The target is a LuxR C-terminal-related transcriptional regulator from Streptomyces.

Target sequence: MTGPGRPRLGERRRGGRGAGRGRDAEAALSRIEELTLAERDVLRLLGTGLSNAEIAGQLYLSAGTVKAHISRTLTRTGCANRVQAAVLAHDVGLLNDR

Starting binder sequence: SRVSNRDARFFVNLFNAGIHELEMALEEVERGRYGRDEFREMRRMYRFLRRIFRDVERLGVLSPRLQREAERKFRKAERLYRELAARFA

Modelled complex:
């Protein structure tokens, strides 16, 4: 059950992780297609749990620029916070690379 | 097979994201830019993280090293949340 207050964990889905995530990932992919390359990079890095300073260092951006990109990325993806953004990044497969 | 290295790291990543959200919220409170609506959403986020942590602990899906890291990160989020909640008691 993925209701309020319960995480969407693969362990709770005994049948398999990919089937439900595949449909959710396809629906979510259209939303991230409108992101700029910088915003997509920010979403990926949010998914890895990095601080603003760590993201800024990896993207060679100022902390203020990263904060602005995070804000735009959250708005464009419909995420209320970076925890939701991390779940989205995981669901759409952005965390499958290096 | 139930938990890949990528999936196991993902849980720790969620707790780190929660910590950063809570740290920023505490900064916004100090600047007078944080109200009850923001706190209500933060409470929902914290409760979600708490349920994830309880599930991860109960199911035993992480290596001992990652479980200790997850616990340390969740305890930090819990401390920050309690500090924030005290301002809205």
């Amino acid at each position: 059950m993925t209701g309020p207050g319960r995480p969407r964990l693969g362990e709770r889905r005994r049948g398999g992780r990919g089937a439900g995530r595949g449909r959710d990932a396809e629906a979510a992919l259209s939303r991230i297609e409108e992101l700029t390359l910088a915003e997509r990079d920010v979403l990926r890095l949010l998914g890895t749990g990095l601080s603003n300073a760590e993201i800024a260092g990896q993207l060679y951006l100022s902390a203020g620029t990263v904060k602005a990109h995070i804000s735009r990325t959250l708005t464009r993806t419909g995420c209320a916070n970076r925890v939701q953004a991390a779940v989205l990044a995981h669901d759409v497969g952005l965390l499958n690379d290096r | 097979s139930r938990v890949s290295n990528r999936d196991a790291r993902f849980f720790v990543n969620l707790f780190n994201a929660g910590i950063h959200e809570l740290e920023m919220a505490l900064e916004e409170v100090e600047r007078g830019r944080y109200g009850r609506d923001e706190f209500r959403e933060m409470r929902r986020m914290y409760r979600f993280l708490r349920r994830i942590f309880r599930d991860v602990e109960r199911l035993g899906v992480l290596s001992p090293r990652l479980q200790r890291e997850a616990e340390r990160k969740f305890r930090k989020a819990e401390r920050l949340y309690r500090e924030l909640a005290a301002r809205f008691a």

Every structure and outcome below is a computed prediction, and none has been tested in the laboratory.

Trial 1 makes the mutation H20Y in the binder's first helix. H20 hydrogen-bonds to the backbone of target G49 and S51 and rests against S51 and R82. Predicted binding is weaker. The tyrosine still touches S51 and R82 and forms a hydrogen bond to target N52, but the backbone bonds disappear, the binder shifts, and its M24 leaves R82. The longer side chain probably cannot place its polar group where the histidine does.

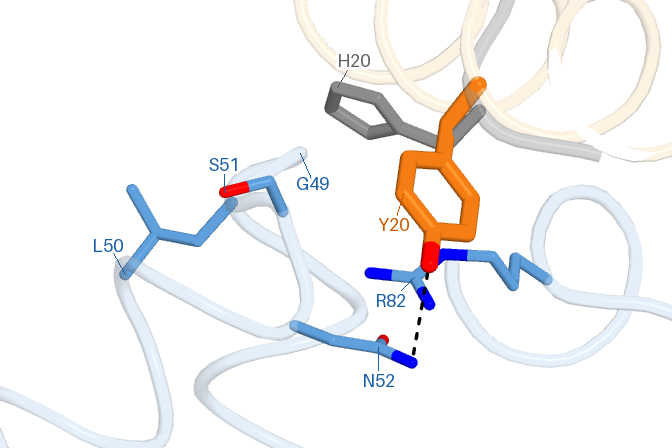
H20Y beside target G49, S51, N52 and R82, with the old side chain in gray, the new one in orange and target residues in blue. Only one of the repeated predictions is pictured each time, with dashes for its possible hydrogen bonds; a bond that most other predictions lack is treated as absent in the text.

Trial 2 combines R6K, F10V, I52V and L59F. In the first helix, R6 hydrogen-bonds to target N96, and F10 lies against target A86, V87 and H90. I52 and L59, in the second helix, make no lasting contact. The variant scores far below the parent sequence, the best design so far. K6 only grazes N96, V10 reaches only H90, the binder moves, and its D7 loses a hydrogen bond to H90. Reduced hydrophobic cover at position 10 is a plausible cause, though no mutation is tested alone.

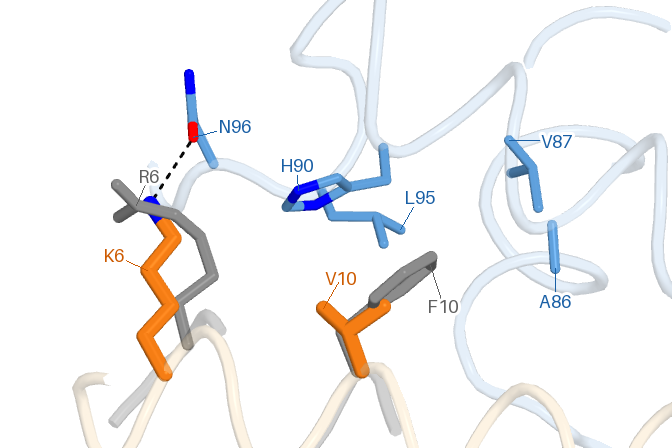
F10V and R6K near target A86, V87, H90, L95 and N96.

Trial 3 tests F48T in the second helix, where the phenylalanine covers target V83 and V87. The result is a large predicted loss. The threonine has no steady hold on the target, and a new contact between binder L14 and V83 does not compensate. A small, polar side chain likely leaves the two valines poorly buried.

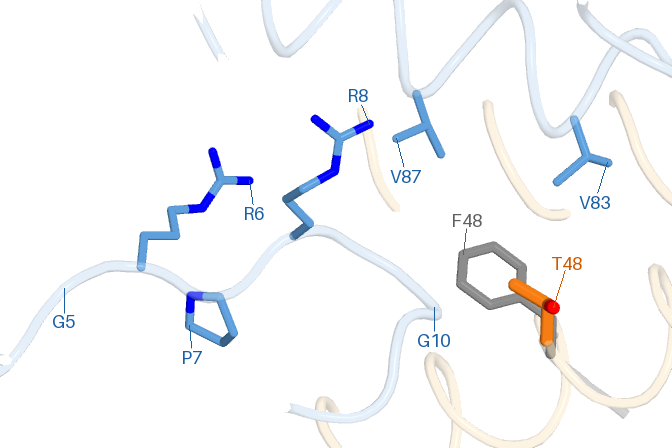
F48T with target V83, V87 and the stretch from G5 to R8.

In trial 4, the mutation is G18F, at a first-helix glycine that just brushes target V83. It is predicted to destabilize the complex severely. No reliable binding arrangement emerges, so the new contacts are unknown. Glycine has no side chain, and there may be no room for a ring here.

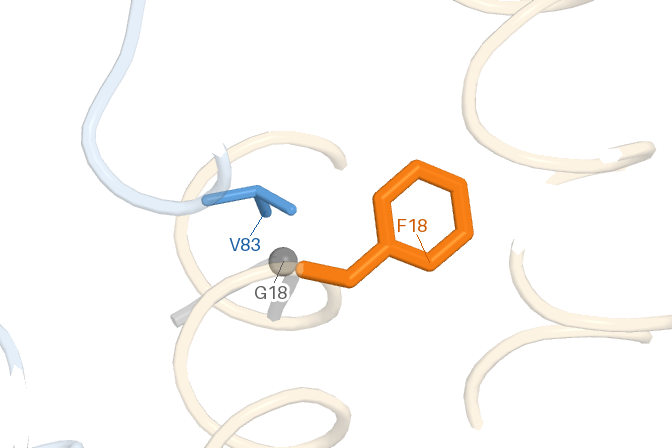
G18F next to target V83.

Trial 5 introduces E21L. This first-helix glutamate lies against target N81 and R82 and hydrogen-bonds to the R82 backbone. Predicted binding is much weaker, and the binder cannot be placed with confidence. Leucine can neither accept that hydrogen bond nor offer a negative charge near the arginine, which probably explains the loss.

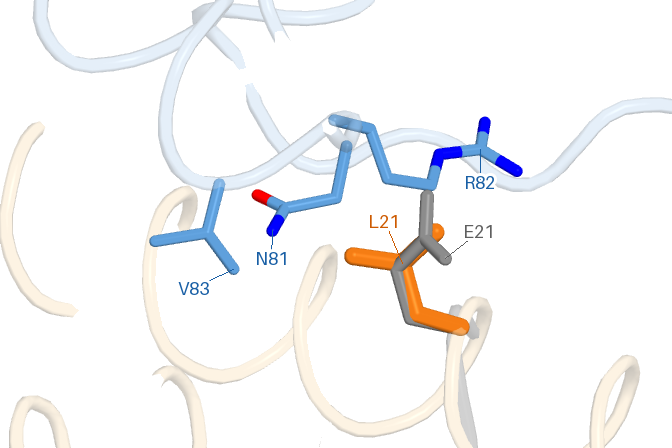
E21L overlaid on the parent's pose, with target N81, R82 and V83.

Trial 6 brings together E28R, L49D, R51F and I52L. Of these binder residues, only L49 in the second helix consistently touches the target, at V83. The set is predicted to be very harmful. The binder's position becomes uncertain. L49D is a natural suspect, since burying a charge against valine is costly, but the other mutations may contribute.

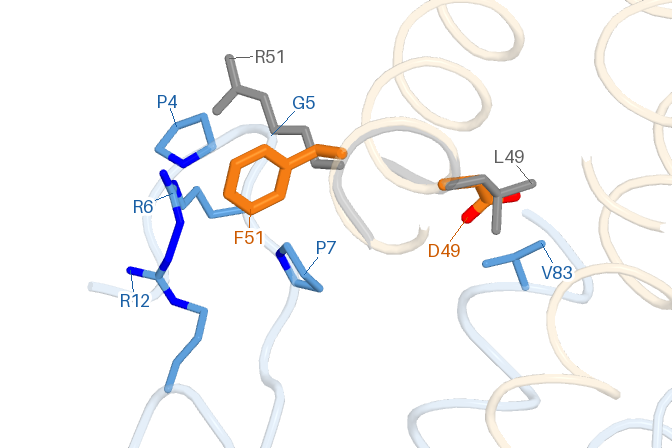
R51F and L49D overlaid on the parent's pose, with target P4 to P7, R12 and V83.

Trial 7 makes V3A, F10L, A17D and M24I. Binder V3 sits in a loop without steady contact, while F10 meets target A86, V87 and H90. Further along the first helix, A17 touches target R82 and V83, and M24 touches R82. This design scores far below the parent sequence and yields no dependable complex. Losing the aromatic ring at 10 or adding a charge at 17 could each matter, and the trial cannot separate them.

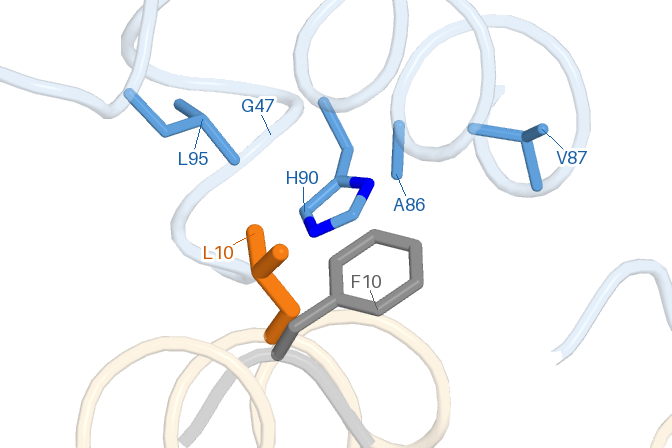
F10L overlaid on the parent's pose, with target A86, V87, H90 and L95.

Trial 8 tries A17R alone, replacing the methyl group that nestles against target R82 and V83. A large predicted loss follows, with no trustworthy placement of the binder. Arginine is probably too long for this site, and it would bring a positive charge close to R82.

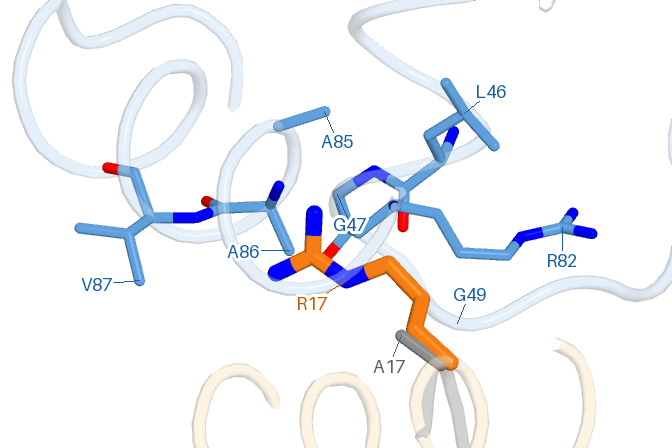
A17R overlaid on the parent's pose, with target L46, G47, R82 and A86.

Trial 9 makes R2L in the binder's opening loop, where the arginine has no persistent target contact. The mutation is predicted to be harmless, scoring about level with the parent sequence, which is retained. Leucine also stays off the target, so the chemistry here seems to matter little.

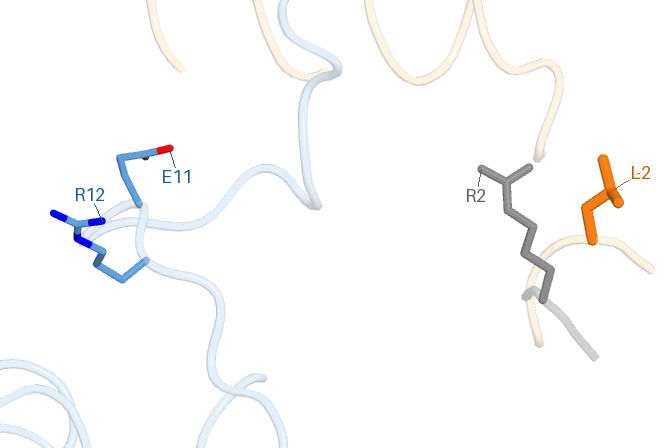
R2L with target E11 and R12.

Trial 10 combines R2W, R6I, H20K and R47L. Binder R2 and R47 make no steady contact, R6 bonds to target N96, and H20 bonds to the backbone of target G49 and S51. Predicted binding is far weaker. The binder shifts, with W2 skimming target R8, L9, G10 and V87, I6 lying against H90, and K20 touching only R82. L47 remains out of contact, and binder D7 loses its bond to H90. The loss of hydrogen bonds at both ends of the first helix's contact face is a likely reason, though the blame cannot be divided.

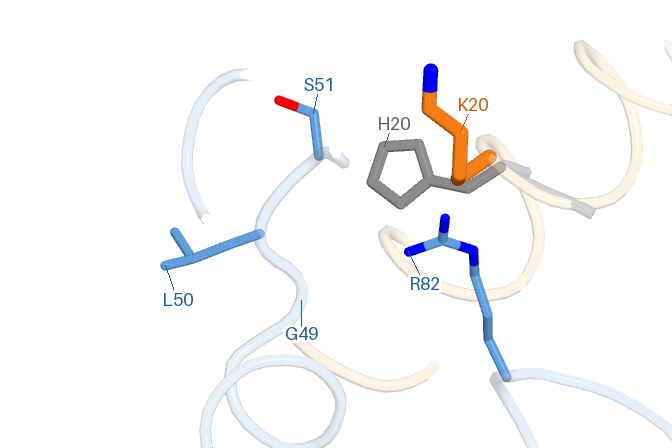
H20K beside target G49, L50, S51 and R82.

The mutations in trial 11 are E21W, M24Q, E28Q and I52M. E21 touches target N81 and bonds to the R82 backbone, M24 leans on R82, and E28 and I52 have no lasting partners. Together they are predicted to destabilize the complex greatly, leaving no well-defined binding mode. As in trial 5, the carboxylate at 21 is gone, which may be explanation enough, although the other changes could add to the damage.

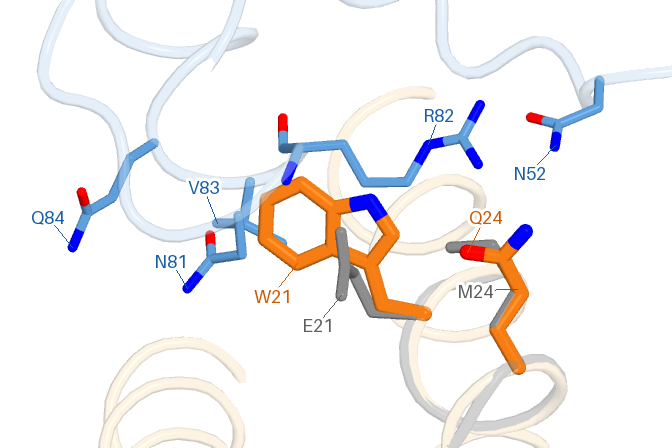
E21W and M24Q overlaid on the parent's pose, with target N52, N81, R82 and V83.

Trial 12 returns to the phenylalanine over target V83 and V87 with F48W. The variant scores below the parent sequence. Tryptophan keeps both valine contacts and adds one with target L9, so touching more residues does not guarantee a better design. The loss is milder than with threonine, suggesting that this patch suits an aromatic ring and that phenylalanine is the closer fit.

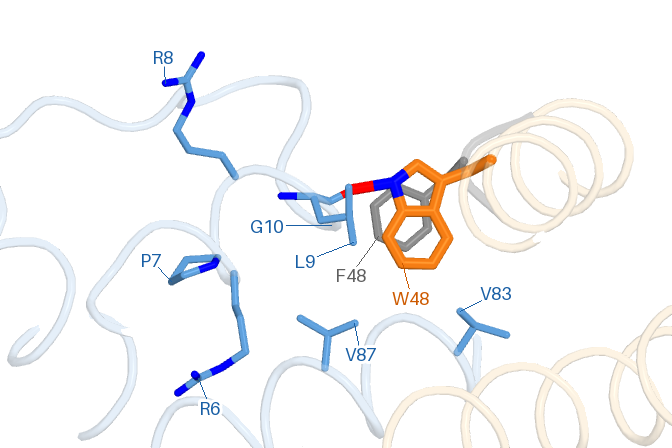
F48W with target L9, V83 and V87.

Trial 13 tests A17E, again at the alanine facing target R82 and V83. It is predicted to be very harmful, and no convincing complex forms. An acid might be expected to pair with R82, yet both charges now fare badly here. Charge repulsion alone therefore cannot be the explanation, and the site more likely excludes long or charged side chains.

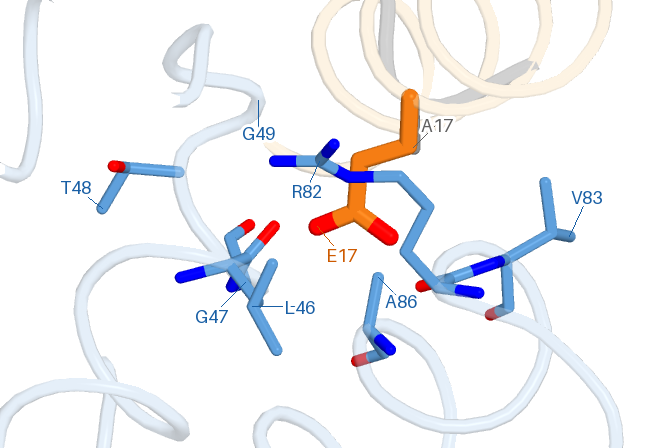
A17E overlaid on the parent's pose, with target L46, G49, R82, V83 and A86.

Trial 14 makes L59K, at a second-helix leucine with no steady target contact. The outcome is a predicted gain, and this variant becomes the parent sequence. Lysine makes no steady contact either, so the contacts do not explain the improvement.

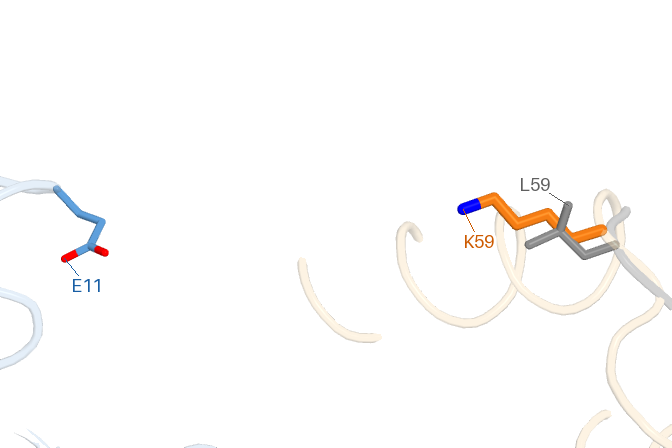
L59K with target E11.

Trial 15 adds F10L, A17D, H20Y and E21I to the new parent. Here F10 touches target L95 as well as A86, V87 and H90. A17 meets target R82 and V83, H20 bonds to the backbone of G49 and S51, and E21 bonds to that of R82. Predicted binding is much weaker, with no reliable pose. A charge at 17 and a nonpolar residue at 21 each echo an earlier single mutation that fared badly, so several causes are possible.

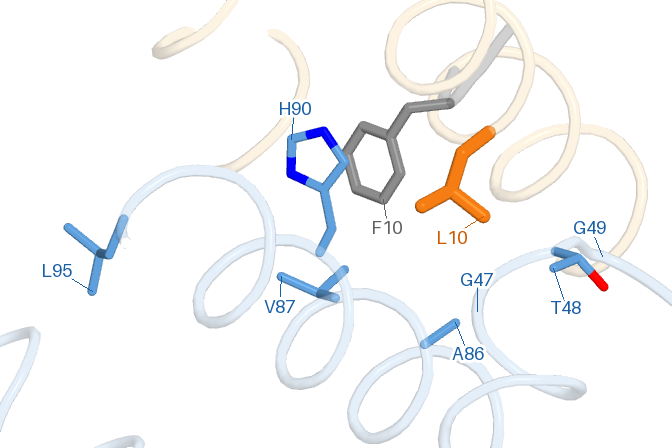
F10L with target A86, V87, H90 and L95.

Trial 16 combines D7E, N16Q, A17N and H20Y, all in the first helix. In the parent, D7 only grazes target H90, N16 rests on G49, A17 touches R82 and V83, and H20 bonds to the G49 and S51 backbone. The set is predicted to stabilize the complex, and it is carried forward. N17 keeps the alanine's contacts while hydrogen-bonding to target R82 and the L46 backbone. Y20 lies against target L50, S51 and R82, Q16 just brushes G49, and E7 has no steady partner. Binder N13 gains a bond to the target T48 backbone and a contact with G49, while binder F10 and L14 leave A86.

Asparagine is compact and neutral, which may let it form hydrogen bonds where the charged residues cannot settle. It is never tested alone, however, so the credit belongs to the set. H20Y is a predicted loss by itself, so either its effect depends on its neighbors or the other mutations outweigh it.

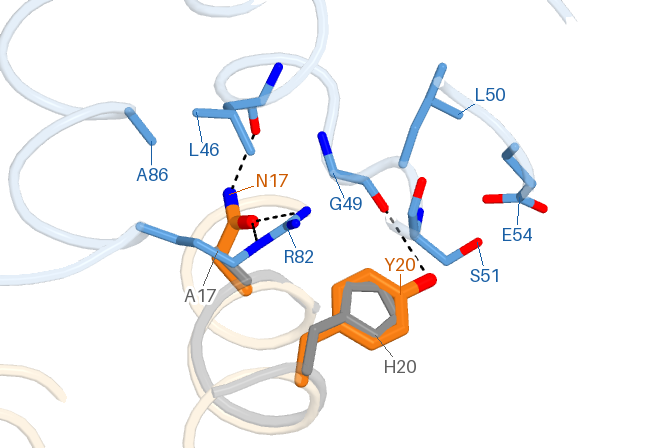
H20Y and A17N with target L46, G49, L50, S51 and R82.

The best design overall comes from trial 16. It carries D7E, N16Q, A17N, H20Y and L59K, scores above the starting binder and has a confidently predicted interface.

Final binder sequence: SRVSNREARFFVNLFQNGIYELEMALEEVERGRYGRDEFREMRRMYRFLRRIFRDVERKGVLSPRLQREAERKFRKAERLYRELAARFA

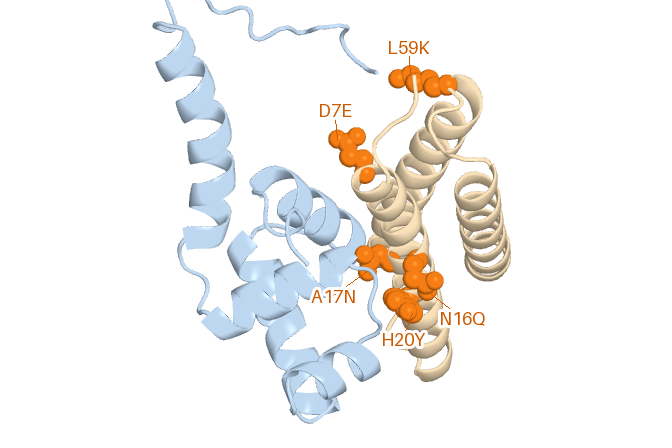
The final complex, with the target in pale blue, the binder in pale orange and the side chains that differ from the start as orange spheres.

The predictions favor a binder that pairs hydrophobic cover with well-placed hydrogen bonds. Target V83 and V87 are best served by phenylalanine at binder position 48, with M45 and L49 also against V83. Binder F10 extends this cover across V87, H90 and L95, and binder R6 reaches target N96, although neither position is tested alone.

Around target R82 and the stretch from L46 to S51, the predictions favor polar partners: glutamate at binder position 21, asparagine at 13, and a small, uncharged residue at 17, with asparagine in the best design. Position 20 suits histidine, or tyrosine alongside the other mutations of trial 16. The changes to avoid are a charge at 17, a bulky ring in place of G18, loss of the carboxylate at 21, threonine or tryptophan at 48, and probably a charge at 49 or a smaller side chain at 10.